# Nanobody variants against an ArsR/SmtB family metalloregulator

The target was a metalloregulator ArsR/SmtB family transcription factor from Thermodesulfobacteriaceae.

Target sequence: MDLIRLTKVLKALSDPTRLEIVALLSFRPHCVCELVNIIGFSQPTISRHLQVLTDAGITSFEKSKFFIIYKLSPKDEFTHKILDTLLEELKKQGLYDEIISKTTPNSQFLFQSLKTNTLKEGGSA

Starting nanobody (VHH), numbered sequentially along the chain: QVQLQESGGGLVQPGGSLRLSCAASGTTISKKFMGWYRQAPGKERELVASIYADGFTDYAESVEGRFTISRDNVKNTLYLQMNSLKPEDTAMYYCRDMISGSWGQGTQVTVSS

Computed backbone of the complex, before any changes:
């Protein structure tokens, strides 16, 4: 881990919206549309936050037939440690439960549909 | 502080079944993002199954339909039910806390043709 890589991870996590996305992705995988509905920003804004997280090696994605599915996928040991610390702090402060409480029955239906269909077209590297 | 201890590995014939267990201490695995990895000789560790905080499960294509991840919150134990085992499933199997990155010690599964 060099200083550039370490700084990229820290910068990616230094944003309230990206911390919210990290919490939601620790709870279950999400497509961009679900994150838009839960968080309330525009799809281009959410997609840009996801790109920052993916470029930093915090998240990854798979393509389904109609969706891009994002998942937590920490790339190295430092990223694991920092995520663990951040998620534990969010839980301790009651913020994790507050974020998760924003999920809706529609999000649950989409999540269930994604699981049962197993329609995956993205590359796994 | 988190400790993960696997058990249930062994020698089994092709087509057989095994259930792996991962006992956790120093943490509660209910509503946690957990996974099972495997490492065949000379290969990198690979994720074979994961279970998310809300109970969503995901599987590698190579094991989908044959393996089932689950957990028992009373026993604080993660499971991997492995059915229709193949020689290619021969590996050391590890459970992992997918957020902290903590590993168990591993349990050997050998599928002998």
């Amino acid at each position: 881990m060099d200083l550039i890589r370490l700084t990229k991870v820290l910068k990616a996590l230094s944003d309230p919206t990206r911390l919210e996305i990290v919490a939601l992705l620790s709870f279950r995988p999400h497509c961009v549309c679900e994150l838009v509905n839960i968080i309330g920003f525009s799809q281009p804004t959410i997609s840009r936050h996801l790109q920052v997280l993916t470029d930093a090696g915090i998240t990854s994605f798979e393509k389904s037939k109609f969706f891009i599915i994002y998942k937590l996928s920490p790339k190295d040991e430092f990223t694991h440690k920092i995520l663990d610390t951040l998620l534990e702090e969010l839980k301790k402060q009651g913020l994790y439960d507050e974020i998760i409480s924003k999920t809706t029955p529609n999000s649950q239906f989409l999540f269930q549909s994604l699981k049962t269909n197993t329609l995956k077209e993205g590359g796994s590297a | 502080q988190v400790q993960l201890q696997e058990s249930g590995g062994g020698l089994v014939q092709p087509g057989g079944s095994l259930r792996l267990s991962c006992a956790a201490s120093g943490t509660t695995i209910s509503k946690k993002f957990m996974g099972w990895y495997r490492q065949a000789p000379g290969k990198e560790r690979e994720l074979v199954a994961s279970i998310y905080a809300d109970g969503f499960t995901d599987y590698a294509e190579s094991v989908e339909g044959r393996f089932t991840i689950s957990r028992d919150n009373v026993k604080n134990t993660l499971y991997l039910q492995m059915n229709s085992l193949k020689p290619e499933d021969t590996a050391m199997y590890y459970c992992r806390d997918m957020i902290s990155g903590s590993w168990g010690q591993g349990t050997q599964v050998t599928v002998s043709s």

All structures and binding outcomes here were computed, and none was measured.

## CDR contacts around target Pro29, Leu72 and the His80 helix

The first step combined p.Phe56Leu in CDR2 with p.Ile99Gly in CDR3. Binder Phe56 lay against target Pro29 and Phe111, while Ile99 touched Leu83, Asp84 and Leu87 on a target helix and hydrogen-bonded to His80 through its backbone. The variant scored far below the starting design and could not be placed reliably. Both swaps removed hydrophobic surface, a plausible cause, but their effects were not separated.

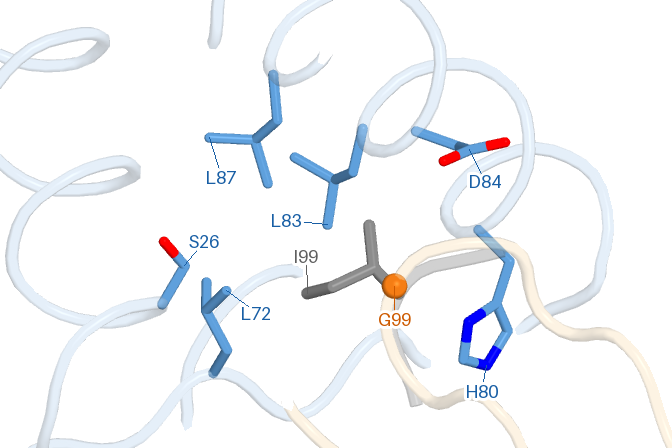
The p.Ile99Gly swap laid onto the earlier pose, with the old side chain gray, the new residue orange, and target residues including His80, Leu83, Asp84 and Leu87 blue. Only one of the repeated predictions is pictured each time, with dashes for its possible hydrogen bonds; the description keeps to bonds found in a majority of the models.

Again from the starting design, p.Phe33Ile replaced a CDR1 ring that rested on Leu72 in a target strand. Predicted binding was greatly improved, and this became the working design. Ile33 touched both Leu72 and Ser26 of the target. Binder Lys32 gained salt bridges to target Asp84 and Glu88, and the Lys31 backbone bonded to target Lys91, although binder Arg96 lost its packing against His80. The smaller hydrophobic side chain may have let CDR1 settle closer to the helix.

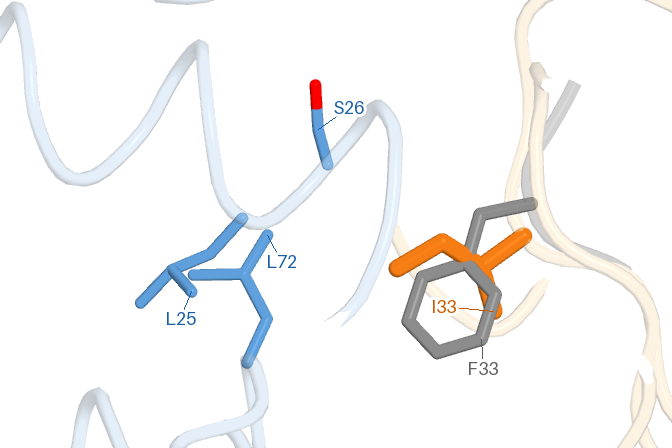
The p.Phe33Ile swap beside target Leu25, Ser26 and Leu72.

## CDR2 and the surface around target Phe27 and Lys71

Next, p.Gly55Tyr changed a residue with no steady target contact. The variant was predicted to bind far worse than the working design, and no dependable pose emerged. The CDR2 turn may rely on backbone angles that glycine adopts more easily than other residues.

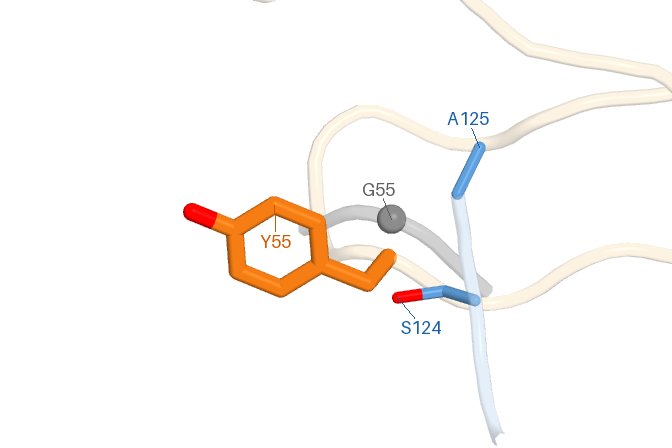
The p.Gly55Tyr swap overlaid on the earlier pose, near target Ser124 and Ala125.

The swap p.Asp58Asn neutralized a binder residue that formed a salt bridge with target Lys71 but also lay near the like charge of Glu62. Predicted binding was sharply reduced, leaving the placement uncertain. The attraction to Lys71 was probably worth more than any relief from repulsion.

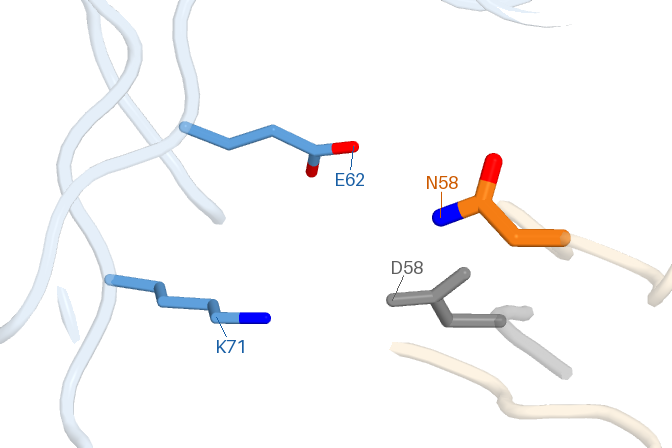
The p.Asp58Asn swap with target Glu62 and Lys71.

With p.Tyr52Phe, the hydroxyl was removed from a ring lying against target Phe27, Arg28 and Pro29. The result was far inferior by the score. Phe52 kept those contacts, and binder Asp58 even gained a salt bridge to target Lys115. The hydroxyl appeared to matter, but the contacts did not show why.

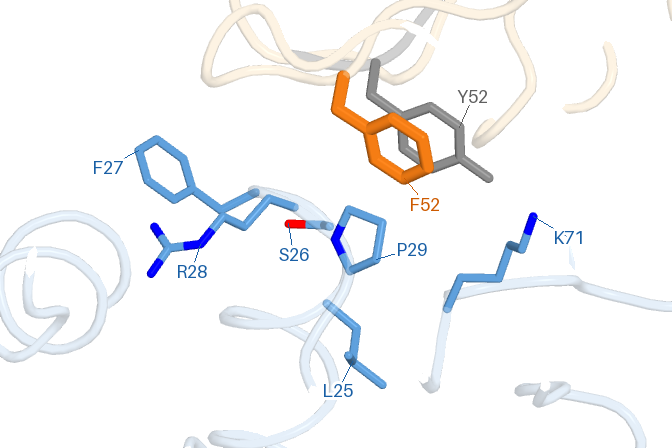
The p.Tyr52Phe swap beside target Phe27, Arg28, Pro29 and Lys71.

The following step was p.Asp54Thr. Binder Asp54 touched target Phe27 and Arg28, making a backbone-to-backbone hydrogen bond with the former and a salt bridge with the latter. The variant scored far below the working design and had no well-defined pose. The charge was gone, and threonine's branching next to the backbone may have fitted this turn poorly.

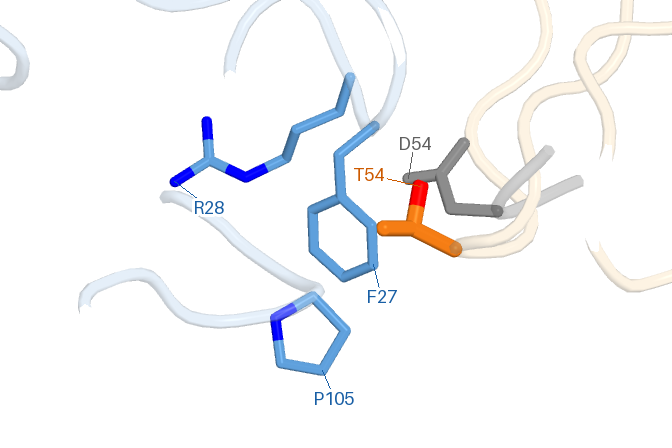
The p.Asp54Thr swap with target Phe27, Arg28 and Pro105.

## Target His80 and the Phe27–Pro29 segment

In CDR3, p.Met98Trp enlarged a residue whose backbone hydrogen-bonded to target His80. Predicted binding was much reduced, and the complex could not be modelled with confidence. A rigid indole may not have fitted where flexible methionine did.

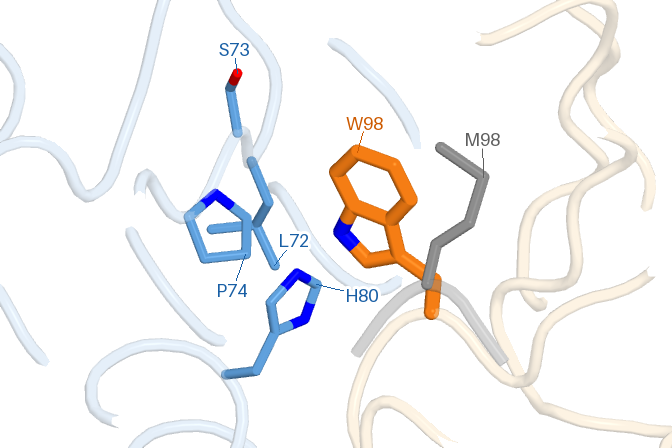
The p.Met98Trp swap near target Leu72, Ser73, Pro74 and His80.

In CDR2, p.Ala53Asp replaced a small residue that sat against target Phe27 and shared a backbone hydrogen bond with it. This variant was predicted to bind far worse, with no reliable placement. Burying a carboxylate beside an aromatic ring would likely cost hydration without offering a polar partner.

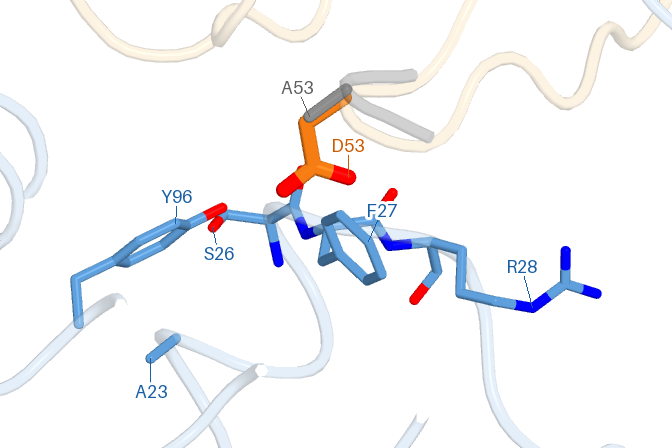
The p.Ala53Asp swap laid onto the earlier pose, near target Ser26, Phe27 and Tyr96.

The swap p.Tyr52Ile put a branched aliphatic group in place of the ring covering target Phe27, Arg28 and Pro29. It scored far below the working design, and its pose was unresolved. Isoleucine probably could not reproduce tyrosine's flat face and polar tip.

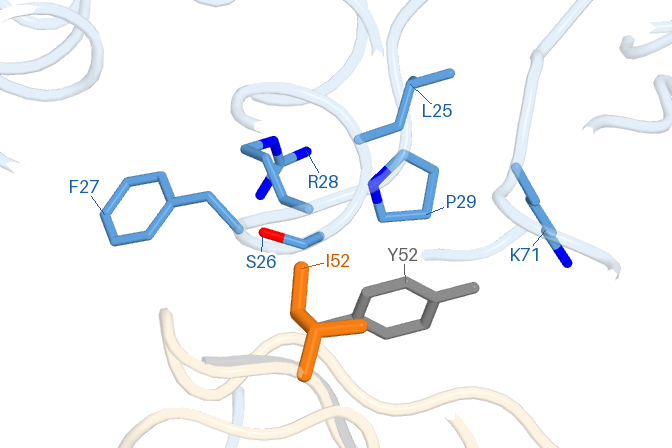
The p.Tyr52Ile swap overlaid on the earlier pose, beside target Phe27, Arg28 and Pro29.

A paired step, p.Tyr52Ser with p.Gly101Lys, changed the same ring and a CDR3 glycine whose backbone bonded to target His80. The pair was markedly inferior by the score and gave no trustworthy pose. Lost ring packing, new bulk and charge near His80, or both could have been responsible.

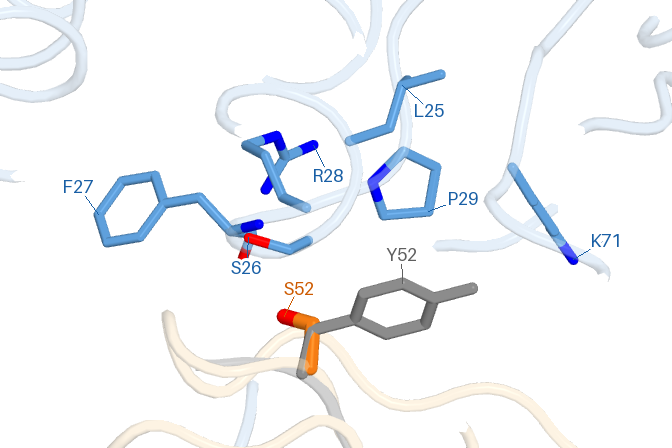
The p.Tyr52Ser swap placed on the earlier pose, with target Phe27, Arg28 and Pro29.

## The target helix at Asp84 and Lys91

In CDR1, p.Lys31Gly removed the side chain of a residue that touched target Lys91 and bonded to it through the backbone. Predicted binding was essentially unchanged, and the swap was not kept. Gly31 retained the hydrogen bond without the packing, suggesting that the lysine side chain added little.

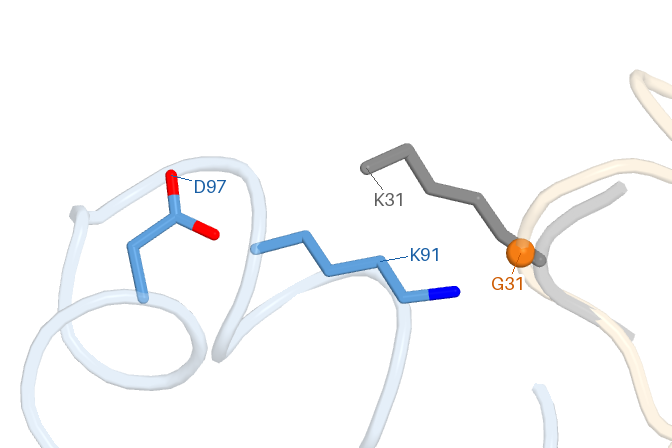
The p.Lys31Gly swap with target Lys91 and Asp97.

The swap p.Ser100Met lengthened a CDR3 residue resting against target Asp84. The variant scored far below the working design and lacked a convincing pose. A long nonpolar chain may have crowded this acidic part of the helix.

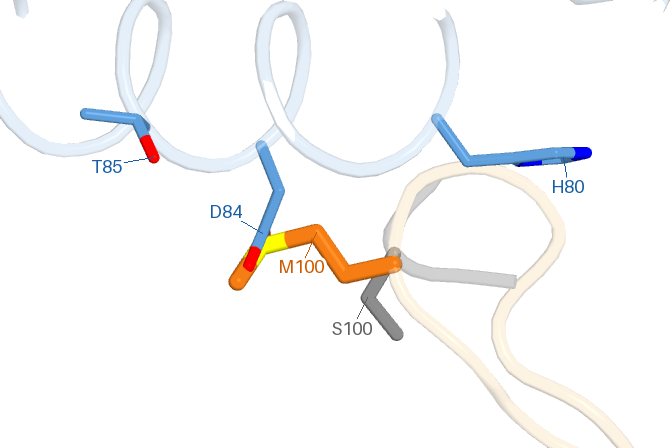
The p.Ser100Met swap laid onto the earlier pose, near target His80, Asp84 and Thr85.

## The CDR2 turn and the neighbouring loops

The next step joined p.Tyr52Phe, at the ring over target Phe27 to Pro29, with p.Gly55Asp, at a position without steady contacts. Predicted binding was greatly reduced. Phe52 kept Arg28 and Pro29 but lost Phe27, and Asp55 found no steady partner. Binder Lys32 lost its bridge to target Asp84 and Ile33 left target Leu72, although binder Asp97 also moved away from the like charge of Asp84. Since p.Tyr52Phe was costly alone, the share due to p.Gly55Asp was unclear.

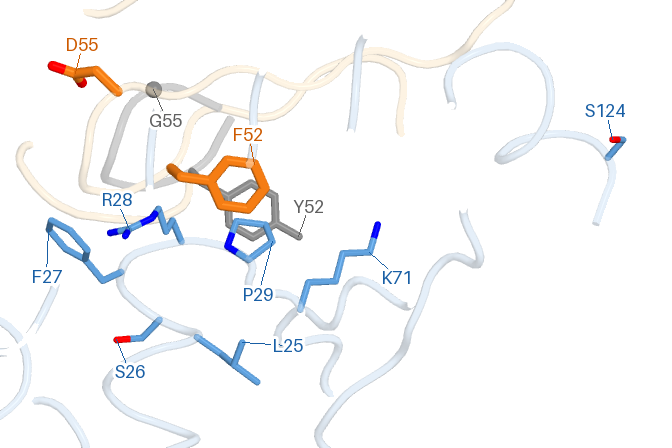
The p.Tyr52Phe and p.Gly55Asp swaps with target Phe27, Arg28, Pro29 and Ser124.

With p.Asp54Trp, an indole replaced the aspartate that engaged target Phe27 and Arg28. The variant was far inferior by the score, and its position on the target was uncertain. Tryptophan was probably too bulky for this site.

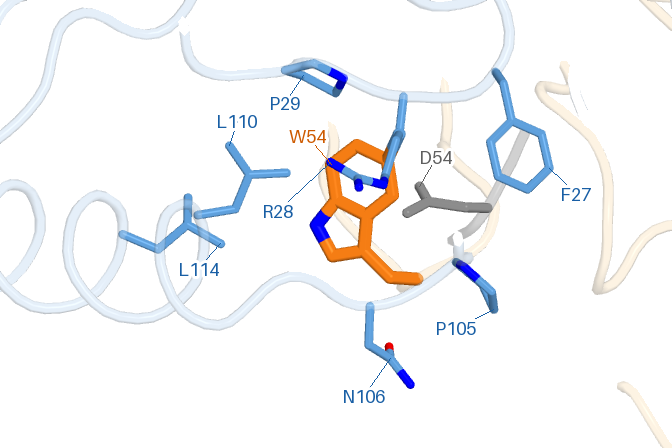
The p.Asp54Trp swap among target Phe27, Arg28, Pro105 and Leu110.

The swaps p.Asp54Pro and p.Gly101Glu together altered residues whose backbones bonded to target Phe27 and His80, respectively. The pair was predicted to bind much worse. In a shifted pose, Pro54 touched target Phe27 and Pro105 without the former hydrogen bond or salt bridge, and binder Ala53 lost its hold on Phe27. Glu101 touched target His80 and the like-charged Glu77 but made no backbone bond. Binder Phe56 and Ile99 gained contacts with target Leu110 and Leu72, respectively, while Ile33 left Leu72 and Lys32 approached target Lys91. Lost hydrogen bonds and new repulsion likely outweighed the added packing.

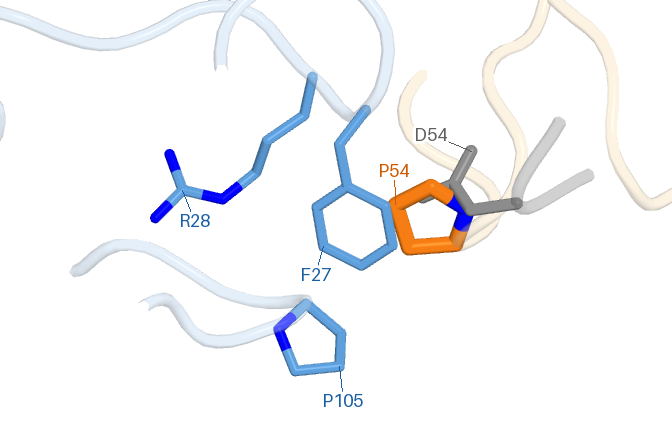
The p.Asp54Pro swap with target Phe27, Arg28 and Pro105.

The swap p.Ile51Val shortened a CDR2 residue that made no persistent target contact. Predicted binding stayed about the same, and Ile51 was retained. Valine also stayed clear of the target and presumably supported the loop equally well.

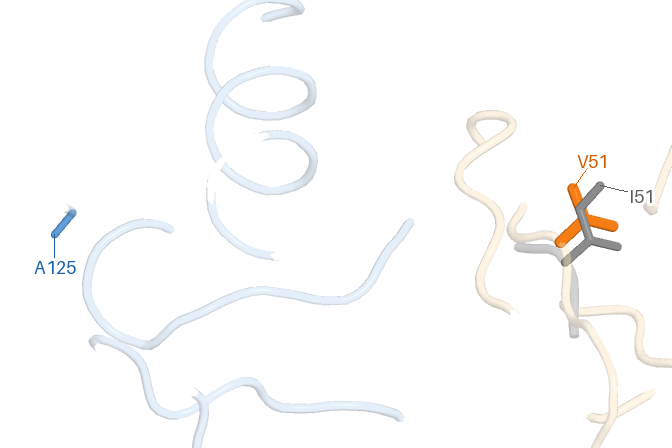
The p.Ile51Val swap with target Ala125.

Then p.Ala53Pro replaced the alanine that touched target Phe27 and bonded to its backbone. The variant scored above the working design and took its place. Pro53, which has no amide hydrogen, gave up that bond but lay against both Ser26 and Phe27 of the target. Binder Asp97 also no longer sat close to target Asp84. Broader packing, a stiffer turn and less repulsion may each have helped.

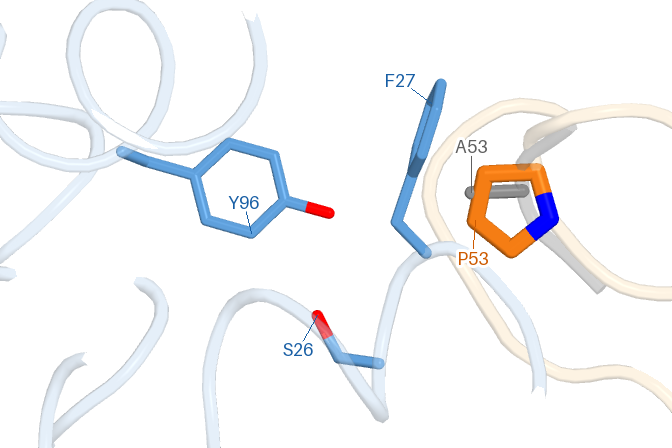
The p.Ala53Pro swap beside target Ser26, Phe27 and Tyr96.

On this background, p.Asp54Leu was paired with p.Ile99Lys. Binder Asp54 now hydrogen-bonded to target Gln108 as well as engaging Phe27 and Arg28, while Ile99 touched target Asp84 and Leu87 and bonded to His80. Predicted binding was strongly reduced, with no reliable pose. Leucine may have crowded the turn, or lysine may have been a poor partner for nonpolar Leu87.

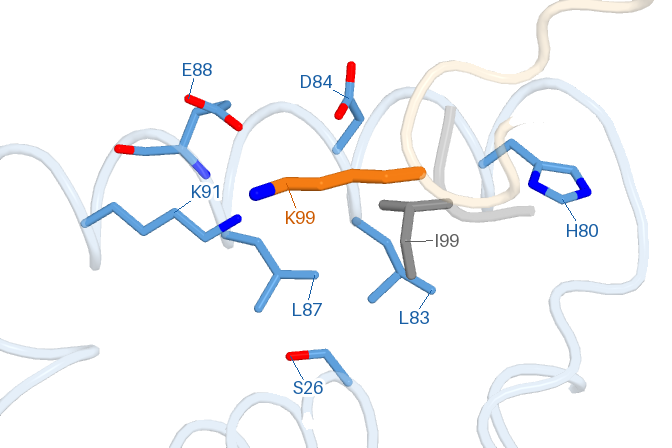
The p.Ile99Lys swap overlaid on the earlier pose, near target His80, Leu83, Asp84 and Leu87.

Another step combined p.Lys31Asn with p.Asp54Ser. The Lys31 backbone bonded to target Lys91, and Asp54 contacted target Phe27, Arg28 and Gln108. The pair was superior by the score and was carried forward. The pose shifted, but Asn31 kept the backbone bond. Ser54 lost the salt bridge and the Gln108 bond, yet kept its packing and its backbone bond to Phe27. It added another hydrogen bond to the Phe27 backbone and a contact with target Pro105. A compact polar residue may suit this turn even without a charge, although neither swap was tested alone.

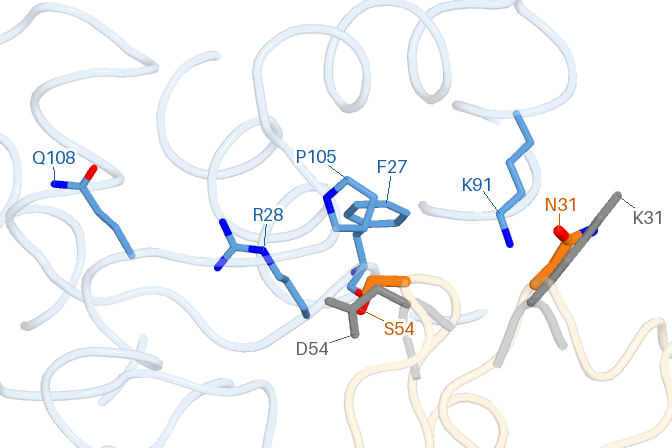
The p.Asp54Ser and p.Lys31Asn swaps with target Phe27, Arg28, Lys91, Pro105 and Gln108.

## The whole interface

The best design overall carried p.Lys31Asn, p.Phe33Ile, p.Ala53Pro and p.Asp54Ser. It was predicted to bind far better than the starting nanobody, and its interface was modelled with confidence.

Final sequence: QVQLQESGGGLVQPGGSLRLSCAASGTTISNKIMGWYRQAPGKERELVASIYPSGFTDYAESVEGRFTISRDNVKNTLYLQMNSLKPEDTAMYYCRDMISGSWGQGTQVTVSS

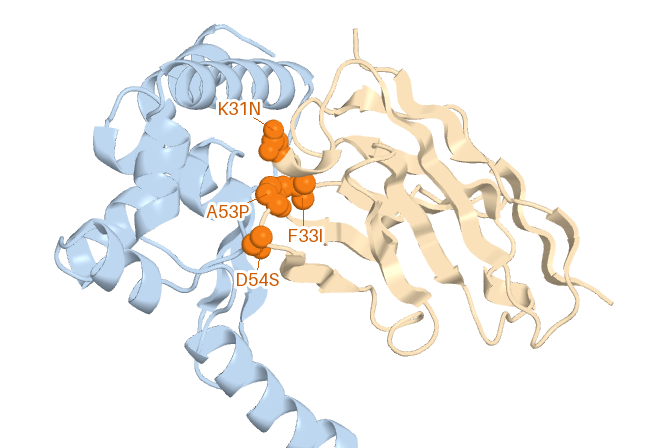
The final complex, with the target pale blue, the binder pale orange, and side chains that differ from the start as orange spheres.

The predictions favored a binder that held the target's Ser26–Pro29 segment with CDR2 and its His80–Lys91 helix with CDR1 and CDR3. In CDR2, they favored tyrosine with its hydroxyl at 52, compact nonpolar proline at 53, and a small polar residue at 54, where serine scored best in combination with Asn31. The best design also kept glycine at 55, phenylalanine at 56 against target Pro29, and an acid at 58.

In CDR1, the predictions preferred isoleucine to phenylalanine at 33, against target Ser26 and Leu72, with binder Lys32 facing the acidic Asp84 and Glu88. In CDR3, binder Arg96 and the backbones of Met98 and Ile99 bonded to target His80, hydrophobic Ile99 covered Leu87, and small Ser100 lay against Asp84.

Binder positions 31 and 51 tolerated the swaps tried. The predictions argued against added bulk at 54, 55, 98 or 100, threonine at 54, an acid at 53, neutralizing Asp58, and every tested replacement of Tyr52. Swaps at 56, 99 and 101 also scored poorly, but were only tried in pairs, so the case for preserving those residues was less direct.